Nanobody design against 30S ribosomal protein S6e

The target was 30S ribosomal protein S6e from unclassified Diapherotrites, possibly a single domain of it: MIVNLANPKTKKTYNVKTEGLVFIGRKLGETVDLNVINLKGEGQITGGSTKTGSPMVPFVTGSIQKKVLLSKGLAFKSRFKGEKKRRTVFGNTINEKVEQVNMKIVKIDHSVNLDELFPQKKKEEKK

The starting nanobody, numbered sequentially rather than by an antibody scheme, was: QVQLVESGGGLVQAGGSLRLSCAASGRTDGILAMGWFRQAPGKERDIVAAIYFRGDETYYADSVKGRFTISRDNAKNTVYLQMNSLKPEDTAVYYCNAAQPTPDSRRFIESWGQGTQVTVSS

In silico complex, binder last:
């Protein structure tokens, strides 16, 4: 699982590779203790997506995949046998099918050096 | 790194019960969560239940809610899965899993047990 951790004060975002197990059961909009990724602070879950690319939405409860019928644009599409615009979404509760989680930092302890822990892309090593 | 040893699997009739155990040993400090996953033949490995070591918050997959209970014992390094009202579709290899940070706190690691077979006959 990848956590995209945004710091609104510095406008930096960090990619934190972690185990999905520590996020299972957490919900969109929830503020969680960042100890779930071994940091001292608090973060709010702002979004996420499944391994198949389905976005998490707040209006579907649970850890379920659901097709949502969107009516936007129906006035264009006649009364035909047609079509409904269905979008596959994922509910508001994280489970093992979620691949990415977006978070924003609410509080972070001053002892935490995010740039040291999660350095931006390198410099690298040559082989 | 932690070693996980599962036990308690076996053959049971539908409607029966089993209790799985997972004992953690080695570097057990800093374990953030433990869970149970299962894999039936030809299927992916799916979450069954999880327990967070801070606050003992639990999670259950919808297919097992009300029938299975995850818990920790007093040592806090062993988790159990009490499986009641077992059904043939619960037949799988059950794996214990643990998540913890590396000592430098730059990465997370997961550890897996060897798995224990649970077979539910009709």

None of these binders was made or assayed, and every structure and effect on binding is a prediction.

Trial 1 combined R54T in CDR2 with A99Q and R106V in CDR3, and the predicted effect was negative. Neither this variant nor the starting design could be placed reliably on the target, so no contacts explained the difference. The starting design remained the reference.

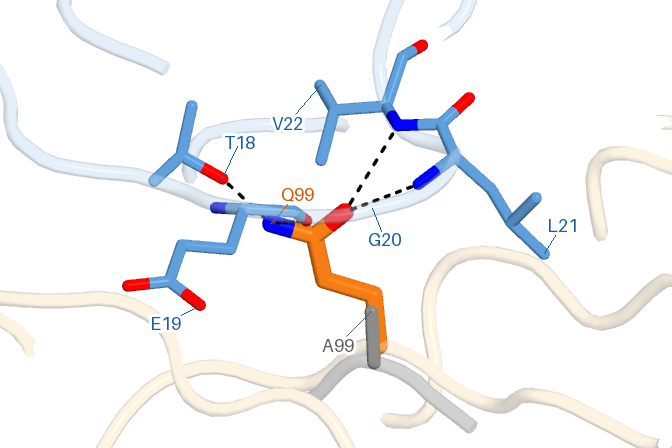
Binder edit A99Q near target E19, G20 and L21, with the old side chain in gray, the new one in orange and target residues in blue. Throughout, dashed lines are the polar contacts of just the one model drawn; the description keeps to bonds found in a majority of the models.

Trial 2 made the CDR3 edit F108V, which was strongly favored by the calculation. A well-defined binding mode appeared, in which binder V108 formed backbone-to-backbone hydrogen bonds with target K17 and E19 and rested against T18 and I37. A compact, branched side chain probably let the two backbones approach more easily than an aromatic ring had. This variant became the reference.

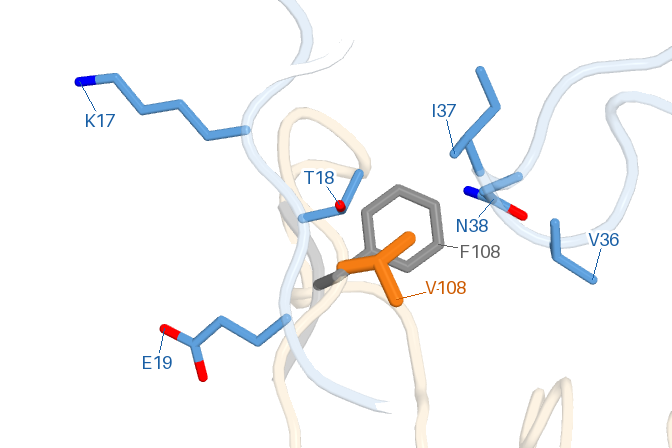
Binder edit F108V with target K17, T18, E19 and I37.

In trial 3, Y52K in CDR2 left the prediction essentially unchanged. The tyrosine had lain against target L21 and V36 and hydrogen-bonded to the L21 backbone. The lysine touched V22 and bonded to the I24 backbone instead, while binder L32 shifted from target V36 and N38 to V22 and N35. One set of contacts seemed to have been traded for a comparable one, and the edit was not kept.

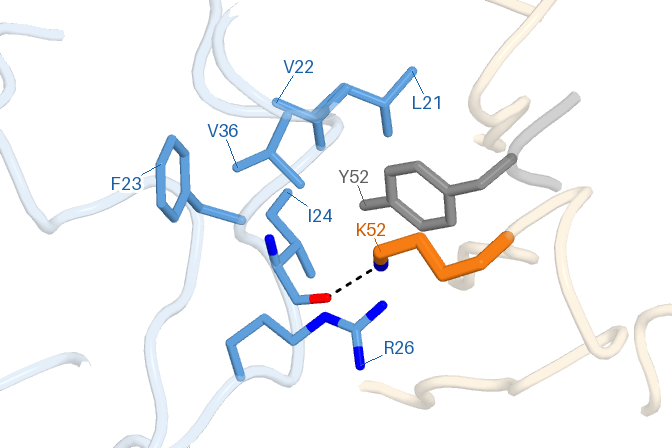
Binder edit Y52K with target L21, V22, I24 and V36.

Trial 4 paired Y52R with R106G and came out ahead in the prediction. Binder R52 hydrogen-bonded to the backbone of target I24 and lay along R26, despite their shared positive charge. Binder R106 had bonded to the backbone of target E116 and L117, whereas the glycine used its own backbone to bond to N38. Binder A99 also reached target L21. The share due to each edit was unclear, and both entered the reference.

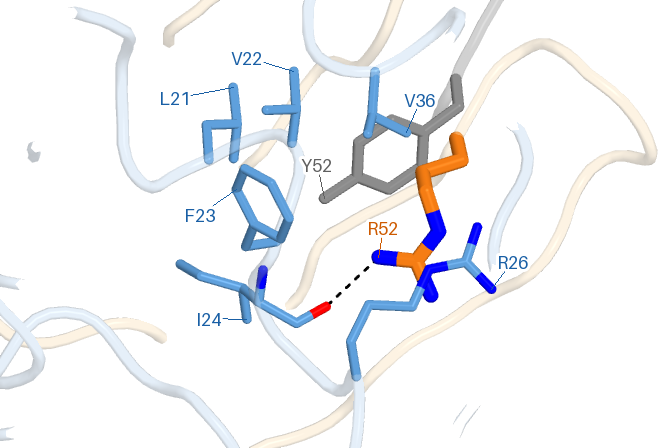
Binder edit Y52R with target L21, I24, R26 and V36.

With Y59F and A99Y in trial 5, the modelled interface deteriorated sharply. Binder Y59 in CDR2 had covered target I24 and G25, and A99 had sat against target L21, but the variant had no dependable placement. A tyrosine may have been too large for the space beside L21, although the missing hydroxyl at 59 could also have mattered. The reference stood.

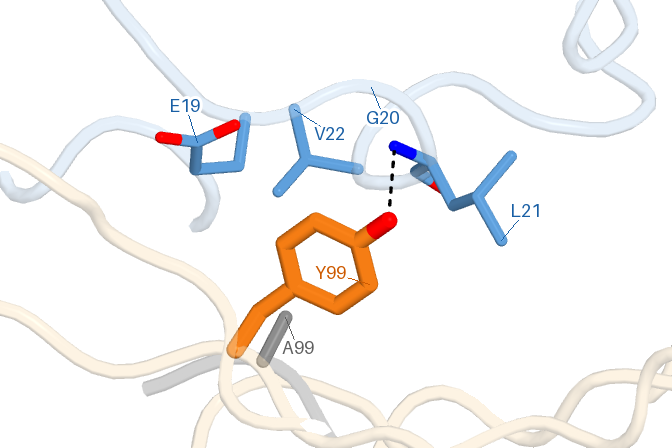
Binder edit A99Y with target E19, G20, L21 and V22.

Trial 6 introduced R52E, G106T and V108Y, a set heavily disfavored by the calculation. These binder positions had supplied hydrogen bonds to target I24 and N38 and packing against I37, and the model no longer settled on a binding mode. Glutamate might have seemed a natural partner for target R26, but any such benefit did not rescue the combination. All three edits were dropped.

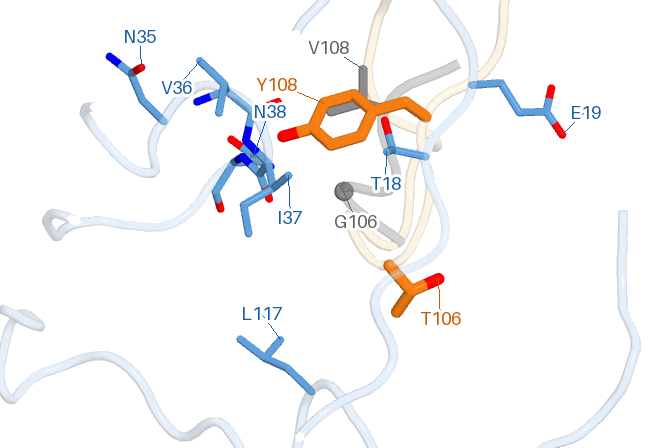
Binder edits V108Y and G106T with target E19, I37, N38 and L117.

Trial 7 tried L32F in CDR1 with G106H and R107F, and the predicted effect was strongly negative. In the reference, binder L32 touched target V22 and V36, G106 bonded to target N38, and R107 lay against target K17. With three rings in their place, the nanobody's position became uncertain. Crowding was a plausible cause, though no single edit could be blamed, and none was retained.

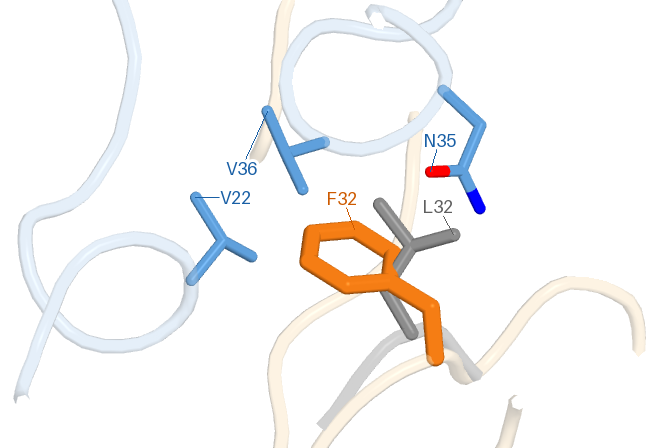
Binder edit L32F, laid onto the earlier design's pose, with target V22, N35 and V36.

The edit in trial 8, E110S in CDR3, was expected to enhance affinity. Binder E110 had pressed against target E19, putting two negative charges close together. Serine kept the contact and added a hydrogen bond, while binder V108 gained packing with target T18 and E19, and framework F37 with target L21. Relief of charge repulsion was the likeliest explanation. The edit was carried forward.

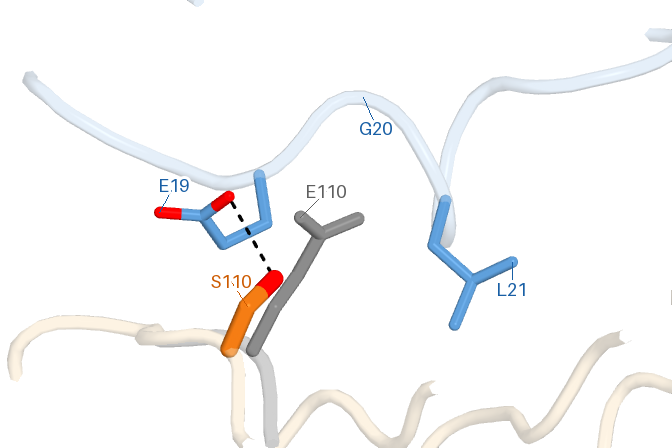
Binder edit E110S with target E19, G20 and L21.

Trial 9 tested A33V in CDR1, and the prediction hardly moved. The alanine had touched only target L21, and the valine reached V22 as well. Binder L32 gained a contact with target N35, and R52 a hydrogen bond to the target V22 backbone. These additions brought no clear advantage, so the reference kept its alanine.

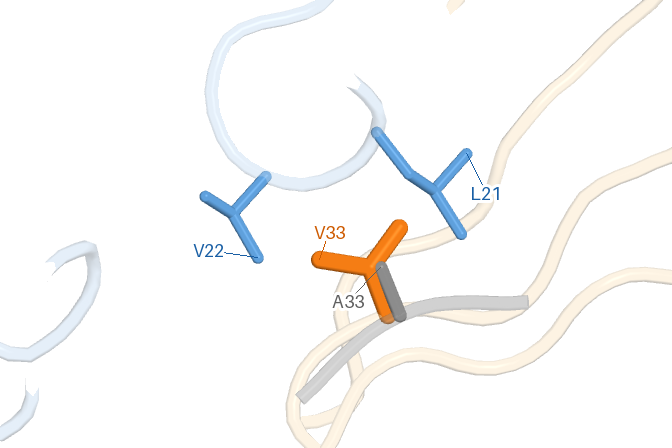
Binder edit A33V with target L21 and V22.

In trial 10, L32Q with G106L fell far behind in the prediction. Binder position 32 exchanged its nonpolar contact with target V22 for a hydrogen bond to the N35 backbone. At binder position 106, the backbone hydrogen bond to target N38 gave way to leucine packing against N38, L117 and F118. The new contacts apparently did not make up for the lost packing, the lost bond or both, and the pair was discarded.

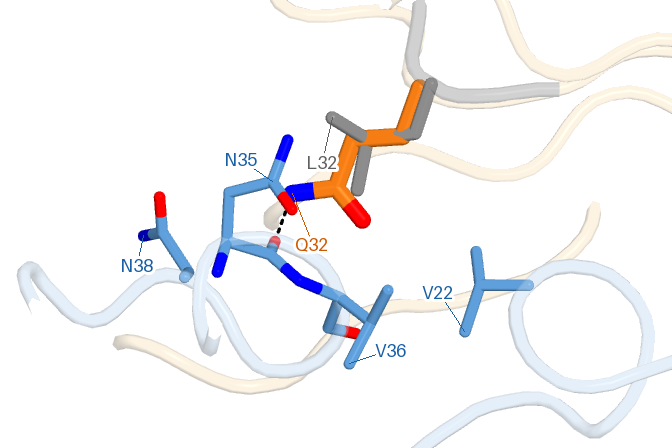
Binder edit L32Q with target V22, N35, V36 and N38.

Trial 11 made the single edit Y59G, which was expected to reduce affinity greatly. Where the tyrosine had covered target I24 and G25, glycine only grazed I24. The binder's framework also lost the salt bridge from D46 to target K97 and the backbone hydrogen bond from I47 to target E96. The ring therefore seemed to help seat this whole side of the nanobody, and Y59 stayed.

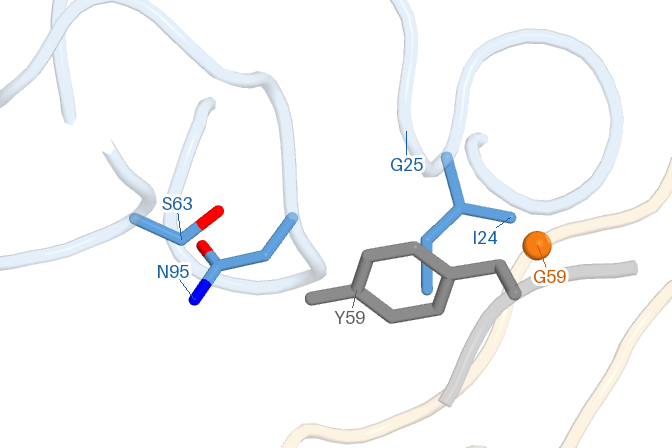
Binder edit Y59G with target I24, G25, S63 and N95.

Trial 12 brought back A33V together with M34V in CDR1 and I109V in CDR3, and the modelled interface improved. Binder V33 again spanned target L21 and V22, with the same neighboring gains as in trial 9. Binder positions 34 and 109 had only marginal contact with target L21 and E19, respectively, before and after. Since A33V alone had been neutral, the gain probably needed at least one of the other edits, but the contacts did not show why. All three joined the reference.

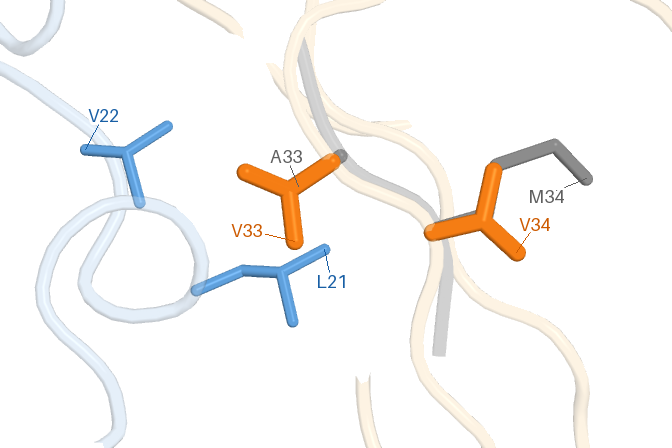
Binder edits A33V and M34V with target L21 and V22.

For G35Y and A98P in trial 13, the predicted effect was strongly negative. Both small binder residues had been just within reach of target L21, and the variant could not be positioned with confidence. Tyrosine may have crowded that area, or proline may have distorted the backbone at the base of CDR3. Neither edit was adopted.

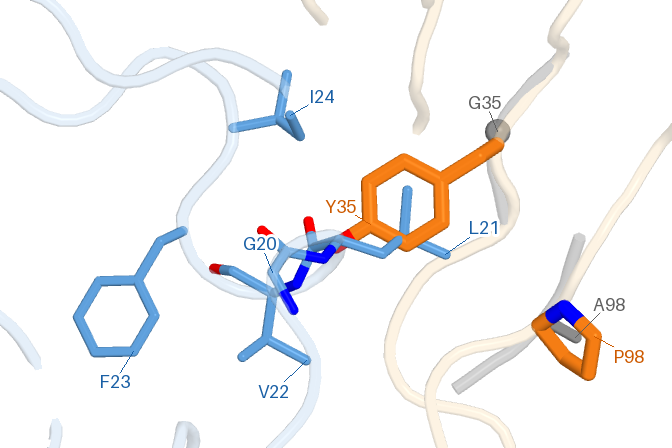
Binder edits G35Y and A98P, laid onto the earlier design's pose, with target G20, L21 and V22.

Trial 14 examined V108Y alone, and it came out behind in the prediction. The valine had fitted among target T18, E19 and I37. Tyrosine lost T18 but reached V22, V36 and N38 and hydrogen-bonded to the N35 backbone. Its wider reach did not help, which suggested, along with the earlier phenylalanine, that an aromatic ring suited this site poorly. Valine was retained.

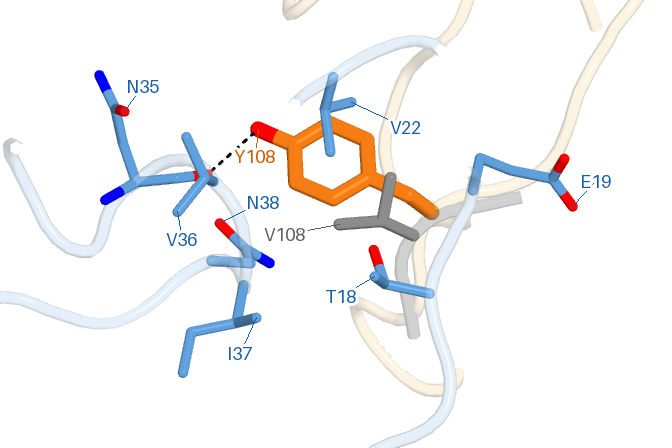
Binder edit V108Y with target T18, E19, N35, V36, I37 and N38.

N97S, at the base of CDR3 in trial 15, was neither favored nor disfavored by the calculation. The asparagine had rested against target L21, which the shorter serine scarcely reached. That contact appeared to contribute little, and the reference was left as it was.

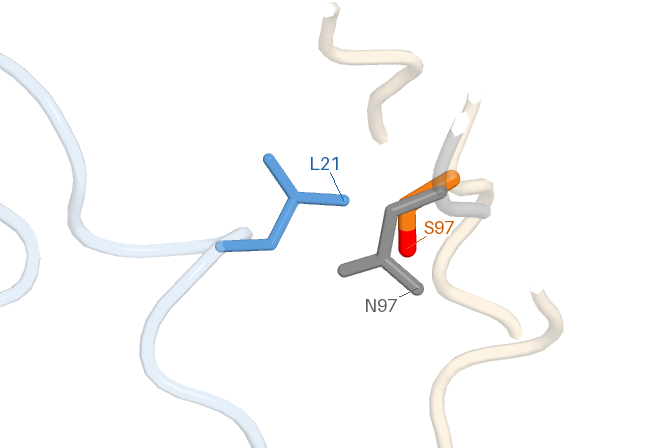
Binder edit N97S with target L21.

Trial 16 made S110A, with no appreciable predicted effect. Alanine gave up the serine hydroxyl but still touched target E19 and hydrogen-bonded to it through the binder backbone. Elsewhere, binder L32 moved from target V22 and N35 to V36. The result suggested that the benefit in trial 8 came from removing the glutamate more than from adding a hydroxyl. Serine stayed in the reference.

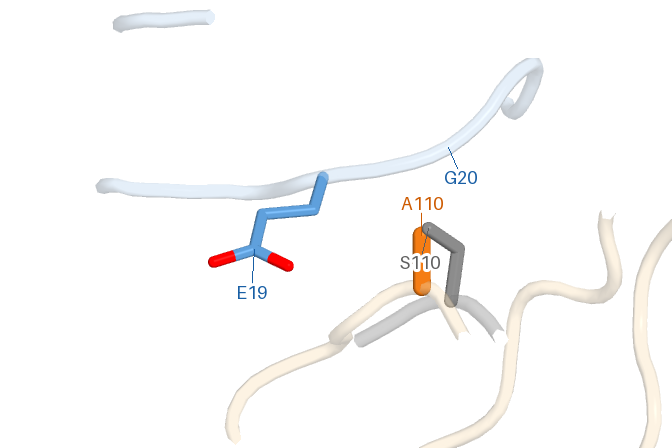
Binder edit S110A with target E19 and G20.

In trial 17, V108I came out level in the prediction. Isoleucine kept the valine's contacts with target E19 and I37, lost T18, and added V36 and N38. The site seemed to accept either branched aliphatic side chain, and the edit was not carried forward.

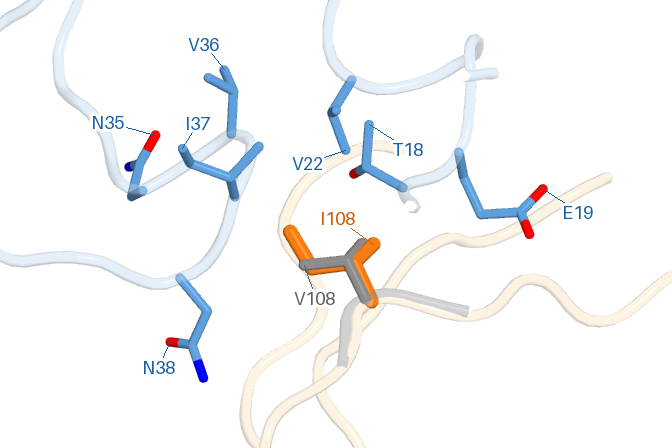
Binder edit V108I with target T18, E19, V36, I37 and N38.

Trial 18 combined L32N, R52Y and S110D, which together were expected to reduce affinity substantially. Binder N32 bonded to the backbone of target N35 but lost the leucine's packing on V22. Binder Y52 preserved the arginine's hydrogen bonds to the target V22 and I24 backbone, while D110 put a negative charge back beside target E19. The polar residue at 32 and the renewed repulsion echoed earlier trials and were the likelier causes, though neither was isolated. The reference was unchanged.

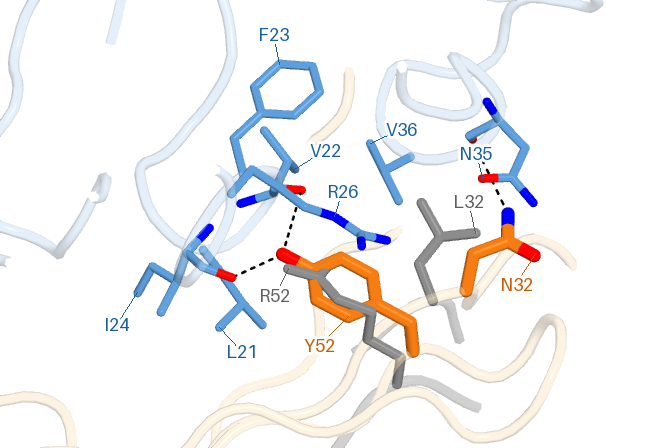
Binder edits R52Y and L32N with target V22, I24, R26, N35 and V36.

The best design overall was the one from trial 12, carrying A33V, M34V, Y52R, R106G, F108V, I109V and E110S. It came out far ahead of the starting design in the prediction, with a confidently modelled interface, and its sequence was: QVQLVESGGGLVQAGGSLRLSCAASGRTDGILVVGWFRQAPGKERDIVAAIRFRGDETYYADSVKGRFTISRDNAKNTVYLQMNSLKPEDTAVYYCNAAQPTPDSGRVVSSWGQGTQVTVSS

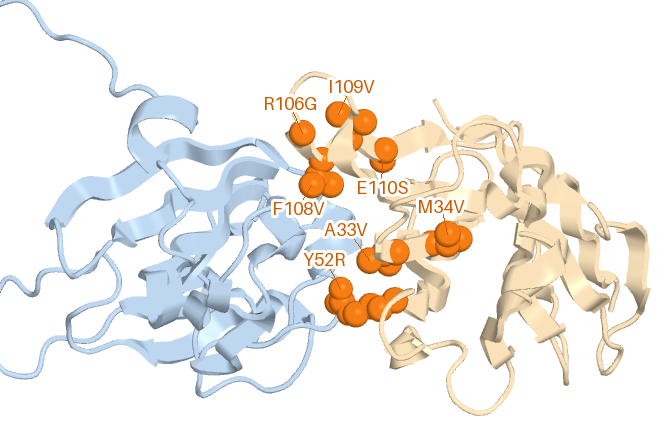
The final complex, with the target in pale blue, the binder in pale orange and side chains that differ from the start as orange spheres.

Taken together, the predictions favored a binder that covered the target's nonpolar L21, V22, I24 and I37 and hydrogen-bonded to the nearby backbone. The clearest preferences were valine or isoleucine at binder position 108 against target I37, a small uncharged residue at 110 beside target E19, and tyrosine at 59 over target I24 and G25. Binder L32, V33, F37 and A99 covered target L21 and V22. At binder position 52, arginine, lysine and tyrosine could all bond to the target backbone, and arginine was favored together with a glycine at 106 that bonded to target N38. The final model also held salt bridges from binder D46, R54 and E57 to target K97, D33 and R26, respectively, none of them tested in isolation.

The calculation disfavored an aromatic ring at binder position 108, an acidic residue at 110 and removal of the ring at 59. With less certainty, because the edits came in groups, it also argued against polar or aromatic replacements for binder L32, glutamate at 52, larger residues in place of G106, and bulk or proline at the small positions 35, 98 and 99 around target L21.